Designing a nanobody against L-rhamnose mutarotase

The starting design is a nanobody that sits against L-rhamnose mutarotase mainly through its CDR3 loop, with support from CDR1, CDR2 and the framework. All structures and binding outcomes here are computed predictions, not measurements.

Target sequence: MQRYGQIIKIKKEKIEEYKELHTKPYEGVCEMIKECNIQNYSIYLFGEYLFAYFEYIGADFEADMAKMARDESTQKWWKVTDPCQISLGYAGQKWLNMEEVFHLD

Starting nanobody: EVQLVESGGGVVQPGRSLRLSCAASGFEIKYAWMHWVRQAPGKGLEWIGNIDNNGNTNYNPSLKSLVTISRDDSTNTLYLQMNSLRAEDTAIYYCARSYPWIGGEIYWGKGTLVTVSS

Computed backbone of the complex, before any changes:
Amino acid sequence: MQRYGQIIKIKKEKIEEYKELHTKPYEGVCEMIKECNIQNYSIYLFGEYLFAYFEYIGADFEADMAKMARDESTQKWWKVTDPCQISLGYAGQKWLNMEEVFHLD
Amino acid sequence: EVQLVESGGGVVQPGRSLRLSCAASGFEIKYAWMHWVRQAPGKGLEWIGNIDNNGNTNYNPSLKSLVTISRDDSTNTLYLQMNSLRAEDTAIYYCARSYPWIGGEIYWGKGTLVTVSS
Repeated sequence: MQRYGQIIKIKKEKIEEYKELHTKPYEGVCEMIKECNIQNYSIYLFGEYLFAYFEYIGADFEADMAKMARDESTQKWWKVTDPCQISLGYAGQKWLNMEEVFHLD
Repeated sequence: EVQLVESGGGVVQPGRSLRLSCAASGFEIKYAWMHWVRQAPGKGLEWIGNIDNNGNTNYNPSLKSLVTISRDDSTNTLYLQMNSLRAEDTAIYYCARSYPWIGGEIYWGKGTLVTVSS
């Protein structure tokens, strides 16, 4: 199992839209996340930043991310969520991985 | 296996144009965000631009008039067209991949050197 903590910036004017979208994600999106071996997925908001936590329990993260990227429901979902976010990555990447500094089972 | 292989670099005279290629394997570029980034000698990384999974291009404002990014989904290849090259465009040019949401790691190519010299 691998743990991921991620951060991204959100556009101030899109915060309410983003929250509303996540009250009922598009059909098939959550199922694809589970099919890609992701569990305990949470997104938190503080100020103009979003923090995500999830656990990956699969054997091949690259293959699972490629499967998610090809999924039609997921692509449709990203078309509405991407405009809400501001990339923090140097090369325009969306979410940045954060360093884990403490873990307790 | 994911691979990104840049090509088309070399020595070119100032004022000329150059097209770089990035051949991708192990994934389909049409589902990813594809980027061009360069690093001049002794400098930090400079983002040139990208093409997103919807086909939209975004450019570094300082380079927008000089570059064009495109892709060919049938050959899984990303392109960078550079025009009116100057000595300051001498750099190693990298292509890179990211995904819009989860899997936020960026995968880097090996780079191709462009030298602009009279």

Numbering is sequential along each chain rather than by an antibody scheme. Binder Y99, P100, W101 and I102 lie on a largely hydrophobic target patch formed by I38, Y41, F54, M65, M68, A69 and W78. Binder R97 forms a salt bridge with target E62, while the framework meets the target loop around Y90 and A91. Each round makes substitutions in the incumbent, the best nanobody so far.

1. Binder N54 rests on target K79, and binder S98 grazes target Q93. What does N54G+S98P do? Result: The pair is expected to hurt greatly, and the starting design stays. No reliable pose emerges. Proline may distort the base of CDR3, or glycine may give up a useful contact, but the two effects cannot be separated.

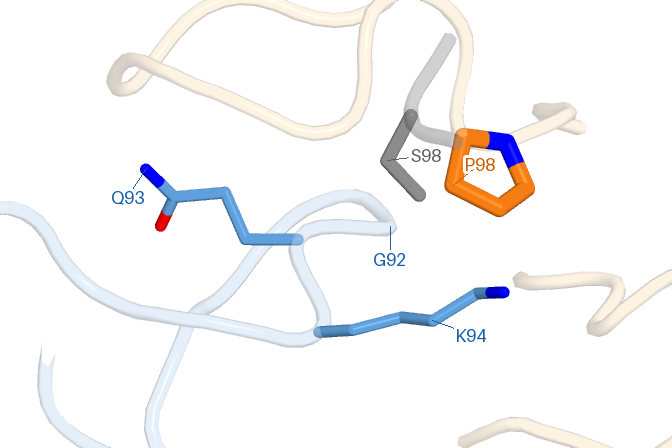
S98P is shown with target G92, Q93 and K94, with the old side chain gray, the new one orange and target residues blue. The close-ups each come from a single predicted structure, whose polar contacts are dashed; the discussion ignores those that don't recur across predictions.

2. Binder G104 only brushes target Q93 and W95. How does G104A fare? Result: No real change is expected, so glycine stays. The alanine skims target F61, and small contact shifts elsewhere include a new hydrogen bond from binder W101 to target D82. A methyl group seems to fit without adding much.

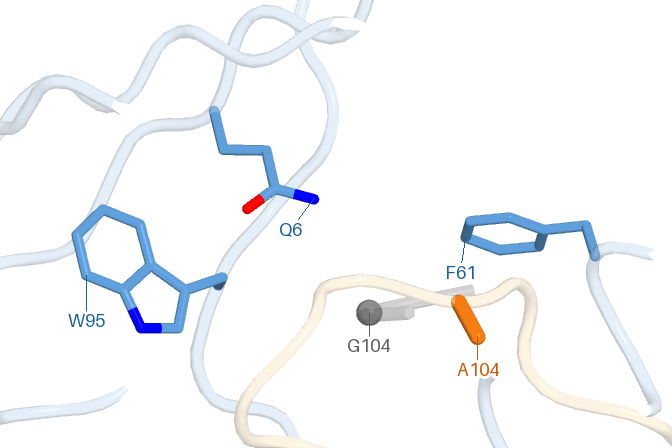
G104A appears with target Q6, F61 and W95.

3. Binder P100 lies against target W78. What follows from P100I? Result: It is expected to hurt and is dropped. The variant cannot be placed with confidence. Isoleucine is also nonpolar, so the loss may reflect the backbone constraint that proline supplies.

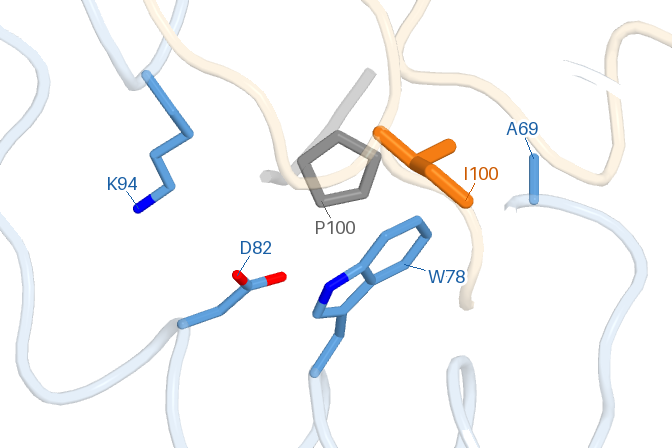
P100I is laid onto the earlier design's pose beside target A69, W78, D82 and K94.

4. Binder A32 has no steady target contact, while binder W101 hydrogen-bonds to target Y41 and touches Y41, M68 and W78. What about A32V+W101F? Result: Predicted binding is about the same, and the incumbent stays. Binder F101 meets the same three residues without the hydrogen bond, and V32 grazes target A69. This suggests that aromatic packing matters more here than tryptophan's polar group, though new hydrogen bonds elsewhere could mask a cost.

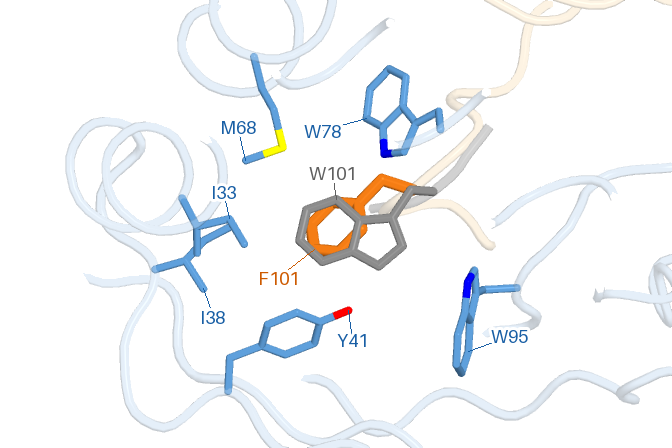
W101F is drawn among target I38, Y41, M68 and W78.

5. Binder I106 contacts target Q93. What is the effect of I106F? Result: This substitution is expected to help, and it enters the incumbent. The ring keeps target Q93 and reaches Y90, which binder W47 now also touches, although binder H35 loses its contacts with target A91. A broad aromatic face probably covers this loop better than a branched side chain.

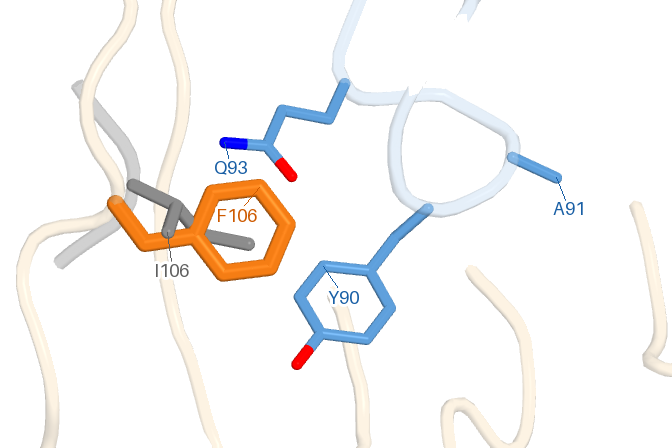
I106F is shown beside target Y90, A91 and Q93.

6. In this incumbent, binder P100 leans on target K94. What happens with P100R? Result: Arginine is expected to hurt badly, so proline remains. There is no trustworthy pose to inspect. Beyond removing proline's constraint, the substitution may put a long, positive side chain too near the target lysine.

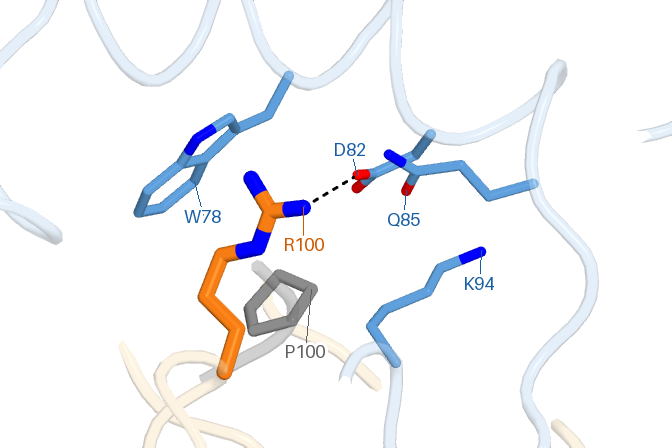
P100R appears with target W78, D82, Q85 and K94.

7. Binder Y99 covers target M65, A66 and A69, and binder F106 covers target Y90 and Q93. How does Y99F+F106D compare? Result: Together they are expected to hurt severely, and neither is kept. The pose becomes uncertain. Replacing a packed ring with a charged carboxylate is a plausible cause, but the missing tyrosine hydroxyl could also contribute.

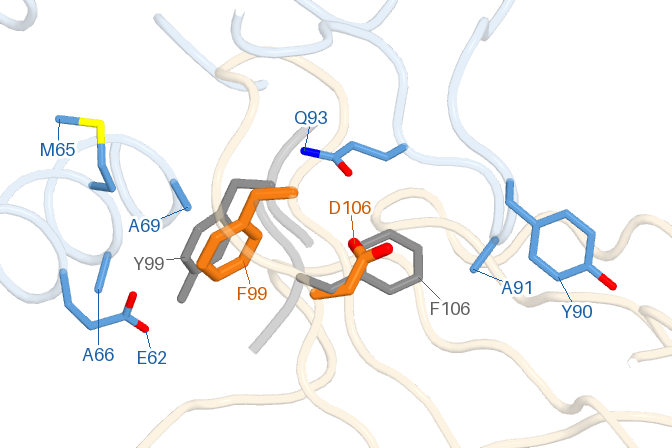
Y99F+F106D is drawn with target E62, M65, A66, A69, Y90 and Q93.

8. Binder P100 still rests against target K94. What does P100V bring? Result: Valine is expected to hurt and is set aside. It touches target W78 instead, while binder I102 trades target I38 and Y41 for F61. With isoleucine, arginine and valine all behind proline, the likely shared problem is altered loop shape.

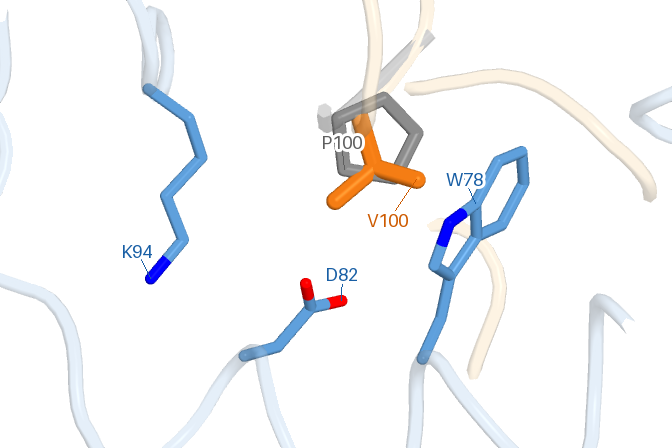
P100V is shown near target W78, D82 and K94.

9. Binder W101 now touches target W78, and binder I102 spans target I38, Y41, F54, M65 and M68. What comes of W101F+I102P? Result: The pair is expected to help, and both are carried forward. Binder F101 spreads over target I38, Y41, F54, M68 and W78. Binder P102 meets target F54, F61 and M65, and its backbone hydrogen-bonds to target Q6. Proline may shape a turn that seats the smaller ring. W101F brought no gain alongside A32V, but neither substitution is tested alone, so the credit belongs to the pair.

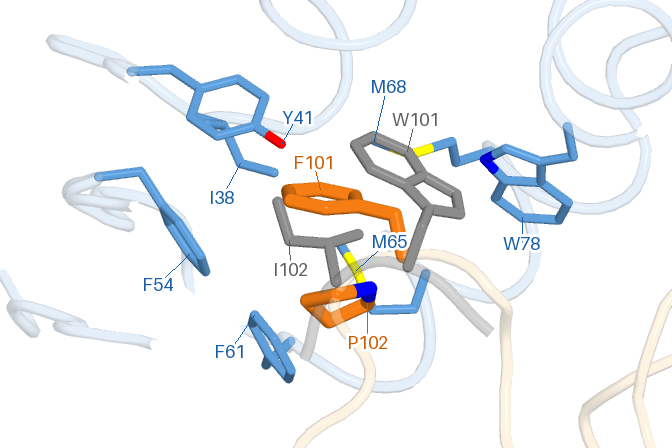
W101F+I102P appears among target I38, Y41, F54, F61, M65, M68 and W78.

10. Binder S98 now hydrogen-bonds to the backbone of target G92. How does S98E turn out? Result: It is expected to help greatly and joins the incumbent. Glutamate lies along target Q93 and K94 and hydrogen-bonds to the K94 backbone. Its longer reach probably anchors CDR3 to this loop. The nearby positive charge may also suit it, although no salt bridge is seen.

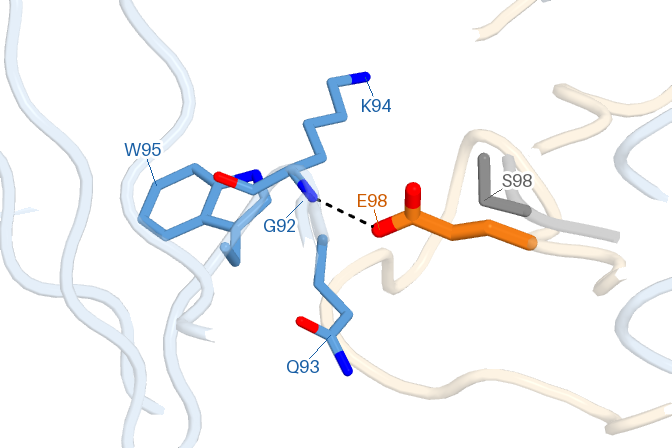
S98E is drawn with target G92, Q93, K94 and W95.

11. Binder Y31 sits on target A69 and R70, while binder E105 lightly touches target Y4, Q93 and N97. What does Y31Q+E105H do? Result: The combination is expected to hurt considerably and is discarded. No dependable pose results. Lost aromatic packing, lost negative charge or both could be responsible.

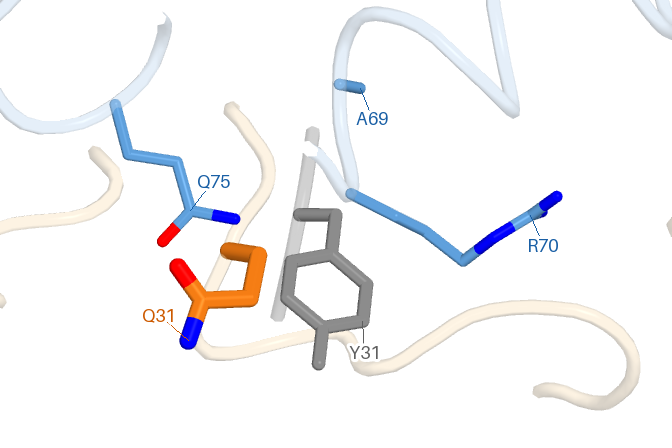
Y31Q is shown with target A69, R70 and Q75.

12. Binder P102 contacts target F54, F61 and M65, with a backbone hydrogen bond to target Q6. What about P102F? Result: Phenylalanine is expected to hurt greatly, so proline stays. The ring touches the same three hydrophobic residues, but the bond to Q6 disappears, and binder G104 switches its backbone bond from target N97 to W95. The compact turn seems to matter more than extra hydrophobic bulk.

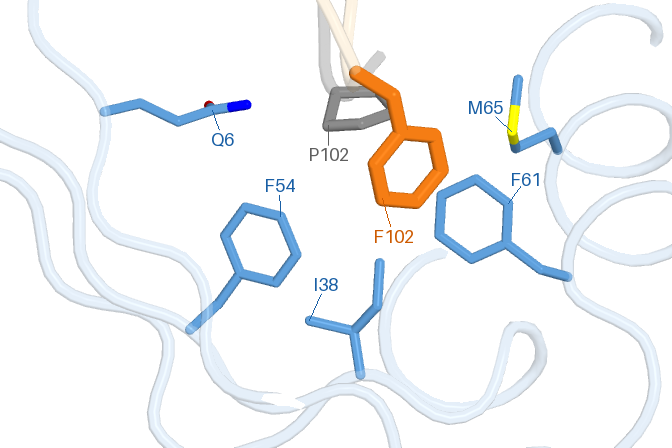
P102F appears beside target Q6, I38, F54, F61 and M65.

13. Binder N54 touches target K79, and binder Y99 hydrogen-bonds to target E62 while covering M65, A66 and A69. How does N54E+Y99H fare? Result: These substitutions are expected to hurt badly, leaving the incumbent unchanged. The variant has no convincing placement. Histidine may be too small and polar to replace tyrosine on the target helix, but the glutamate's share is unknown.

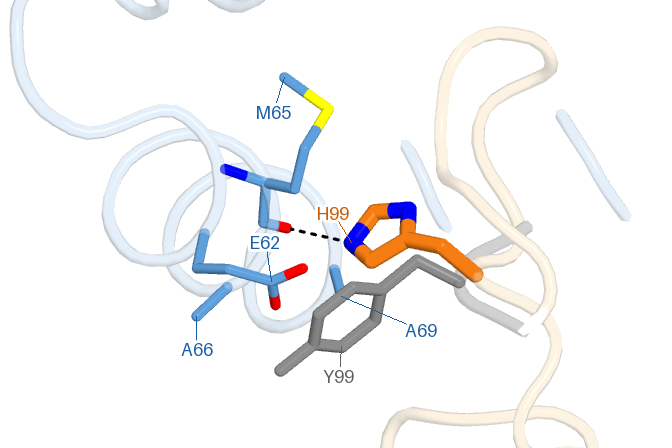
Y99H is drawn with target E62, M65, A66 and A69.

14. Binder F106 now lies across target A91, G92 and Q93. What follows from F106A? Result: Removing the ring is expected to hurt severely, and phenylalanine is retained. Alanine only grazes target Q93, and binder G103 and G104 lose their backbone bonds to target Q6 and N97. The ring probably both covers the target loop and braces the neighbouring turn.

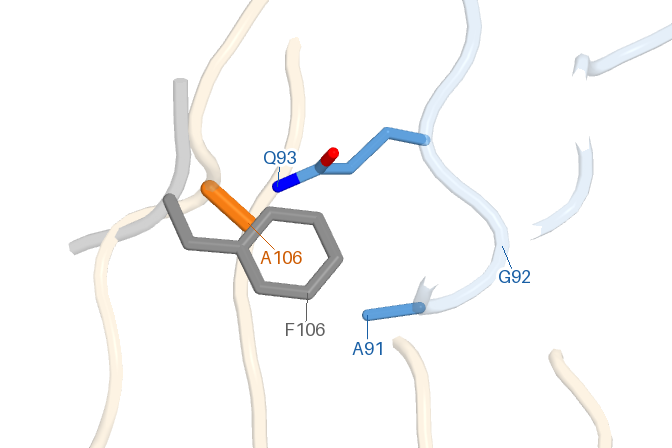
F106A is shown against target A91, G92 and Q93.

15. The backbone of binder G103 hydrogen-bonds to target Q6. What is the effect of G103Y? Result: It is expected to hurt a great deal and is not adopted. Tyrosine reaches target Y4 and F61 but loses that bond. Binder P102 also leaves target F61 and M65, and binder G104 loses its bond to target N97. The added ring appears to crowd the turn out of position.

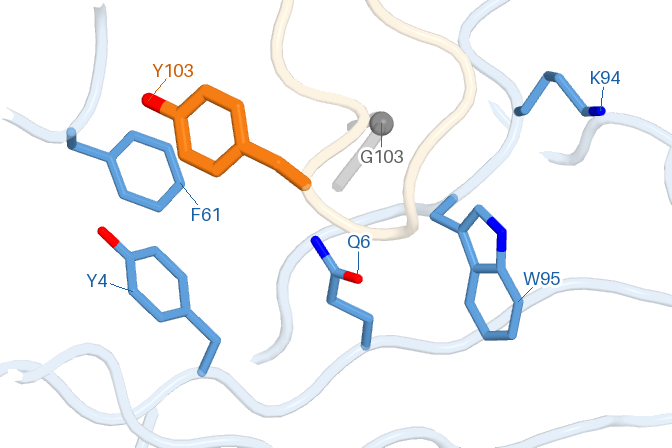
G103Y appears with target Y4, Q6, F61, K94 and W95.

16. Binder E105 makes only glancing contact with target Y4, Q93 and N97. What happens with E105R? Result: Reversing the charge is expected to hurt greatly, so glutamate stays. Arginine hydrogen-bonds to target Y4 and touches F61, but binder E98 loses its packing on target K94, and binder Y99 leaves target A66 and A69. The new contacts seem to draw CDR3 away from more valuable ones.

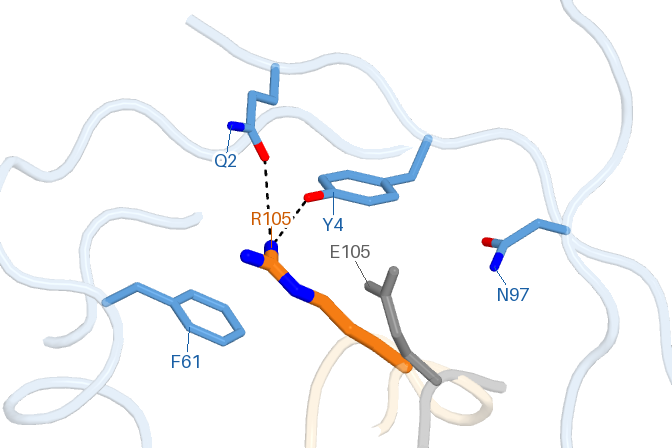
E105R is drawn near target Q2, Y4, F61 and N97.

The best design overall carries S98E+W101F+I102P+I106F. It is predicted to bind far better than the starting nanobody, with a confidently modelled interface.

Final sequence: EVQLVESGGGVVQPGRSLRLSCAASGFEIKYAWMHWVRQAPGKGLEWIGNIDNNGNTNYNPSLKSLVTISRDDSTNTLYLQMNSLRAEDTAIYYCAREYPFPGGEFYWGKGTLVTVSS

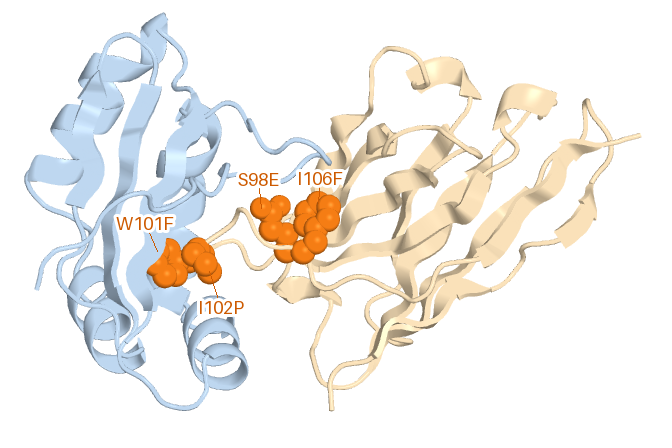
The whole final complex shows the target in pale blue and the binder in pale orange, with side chains that differ from the start as orange spheres.

The predictions favor a binder whose CDR3 tip fits the target's hydrophobic patch, with F101 against target I38, Y41, F54, M65, M68 and W78, and P102 against target F54, F61 and M65. Binder P100, P102, G103 and G104 present backbone hydrogen bonds to target K94, Q6 and N97, so proline and small residues suit this turn. On the target loop from A91 to K94, the preferred partners are a glutamate at binder position 98 that reaches the backbone and an aromatic ring at 106. Binder Y31, R97 and Y99 cover the target helix from E62 to R70 with aromatic packing and a salt bridge, though their individual contributions are not isolated.

The predictions disfavor replacing binder P100, placing large rings at 102 or 103, stripping the ring from 106, and putting arginine at 105. Against this target, an added contact appears worthwhile only when the rest of CDR3 stays seated.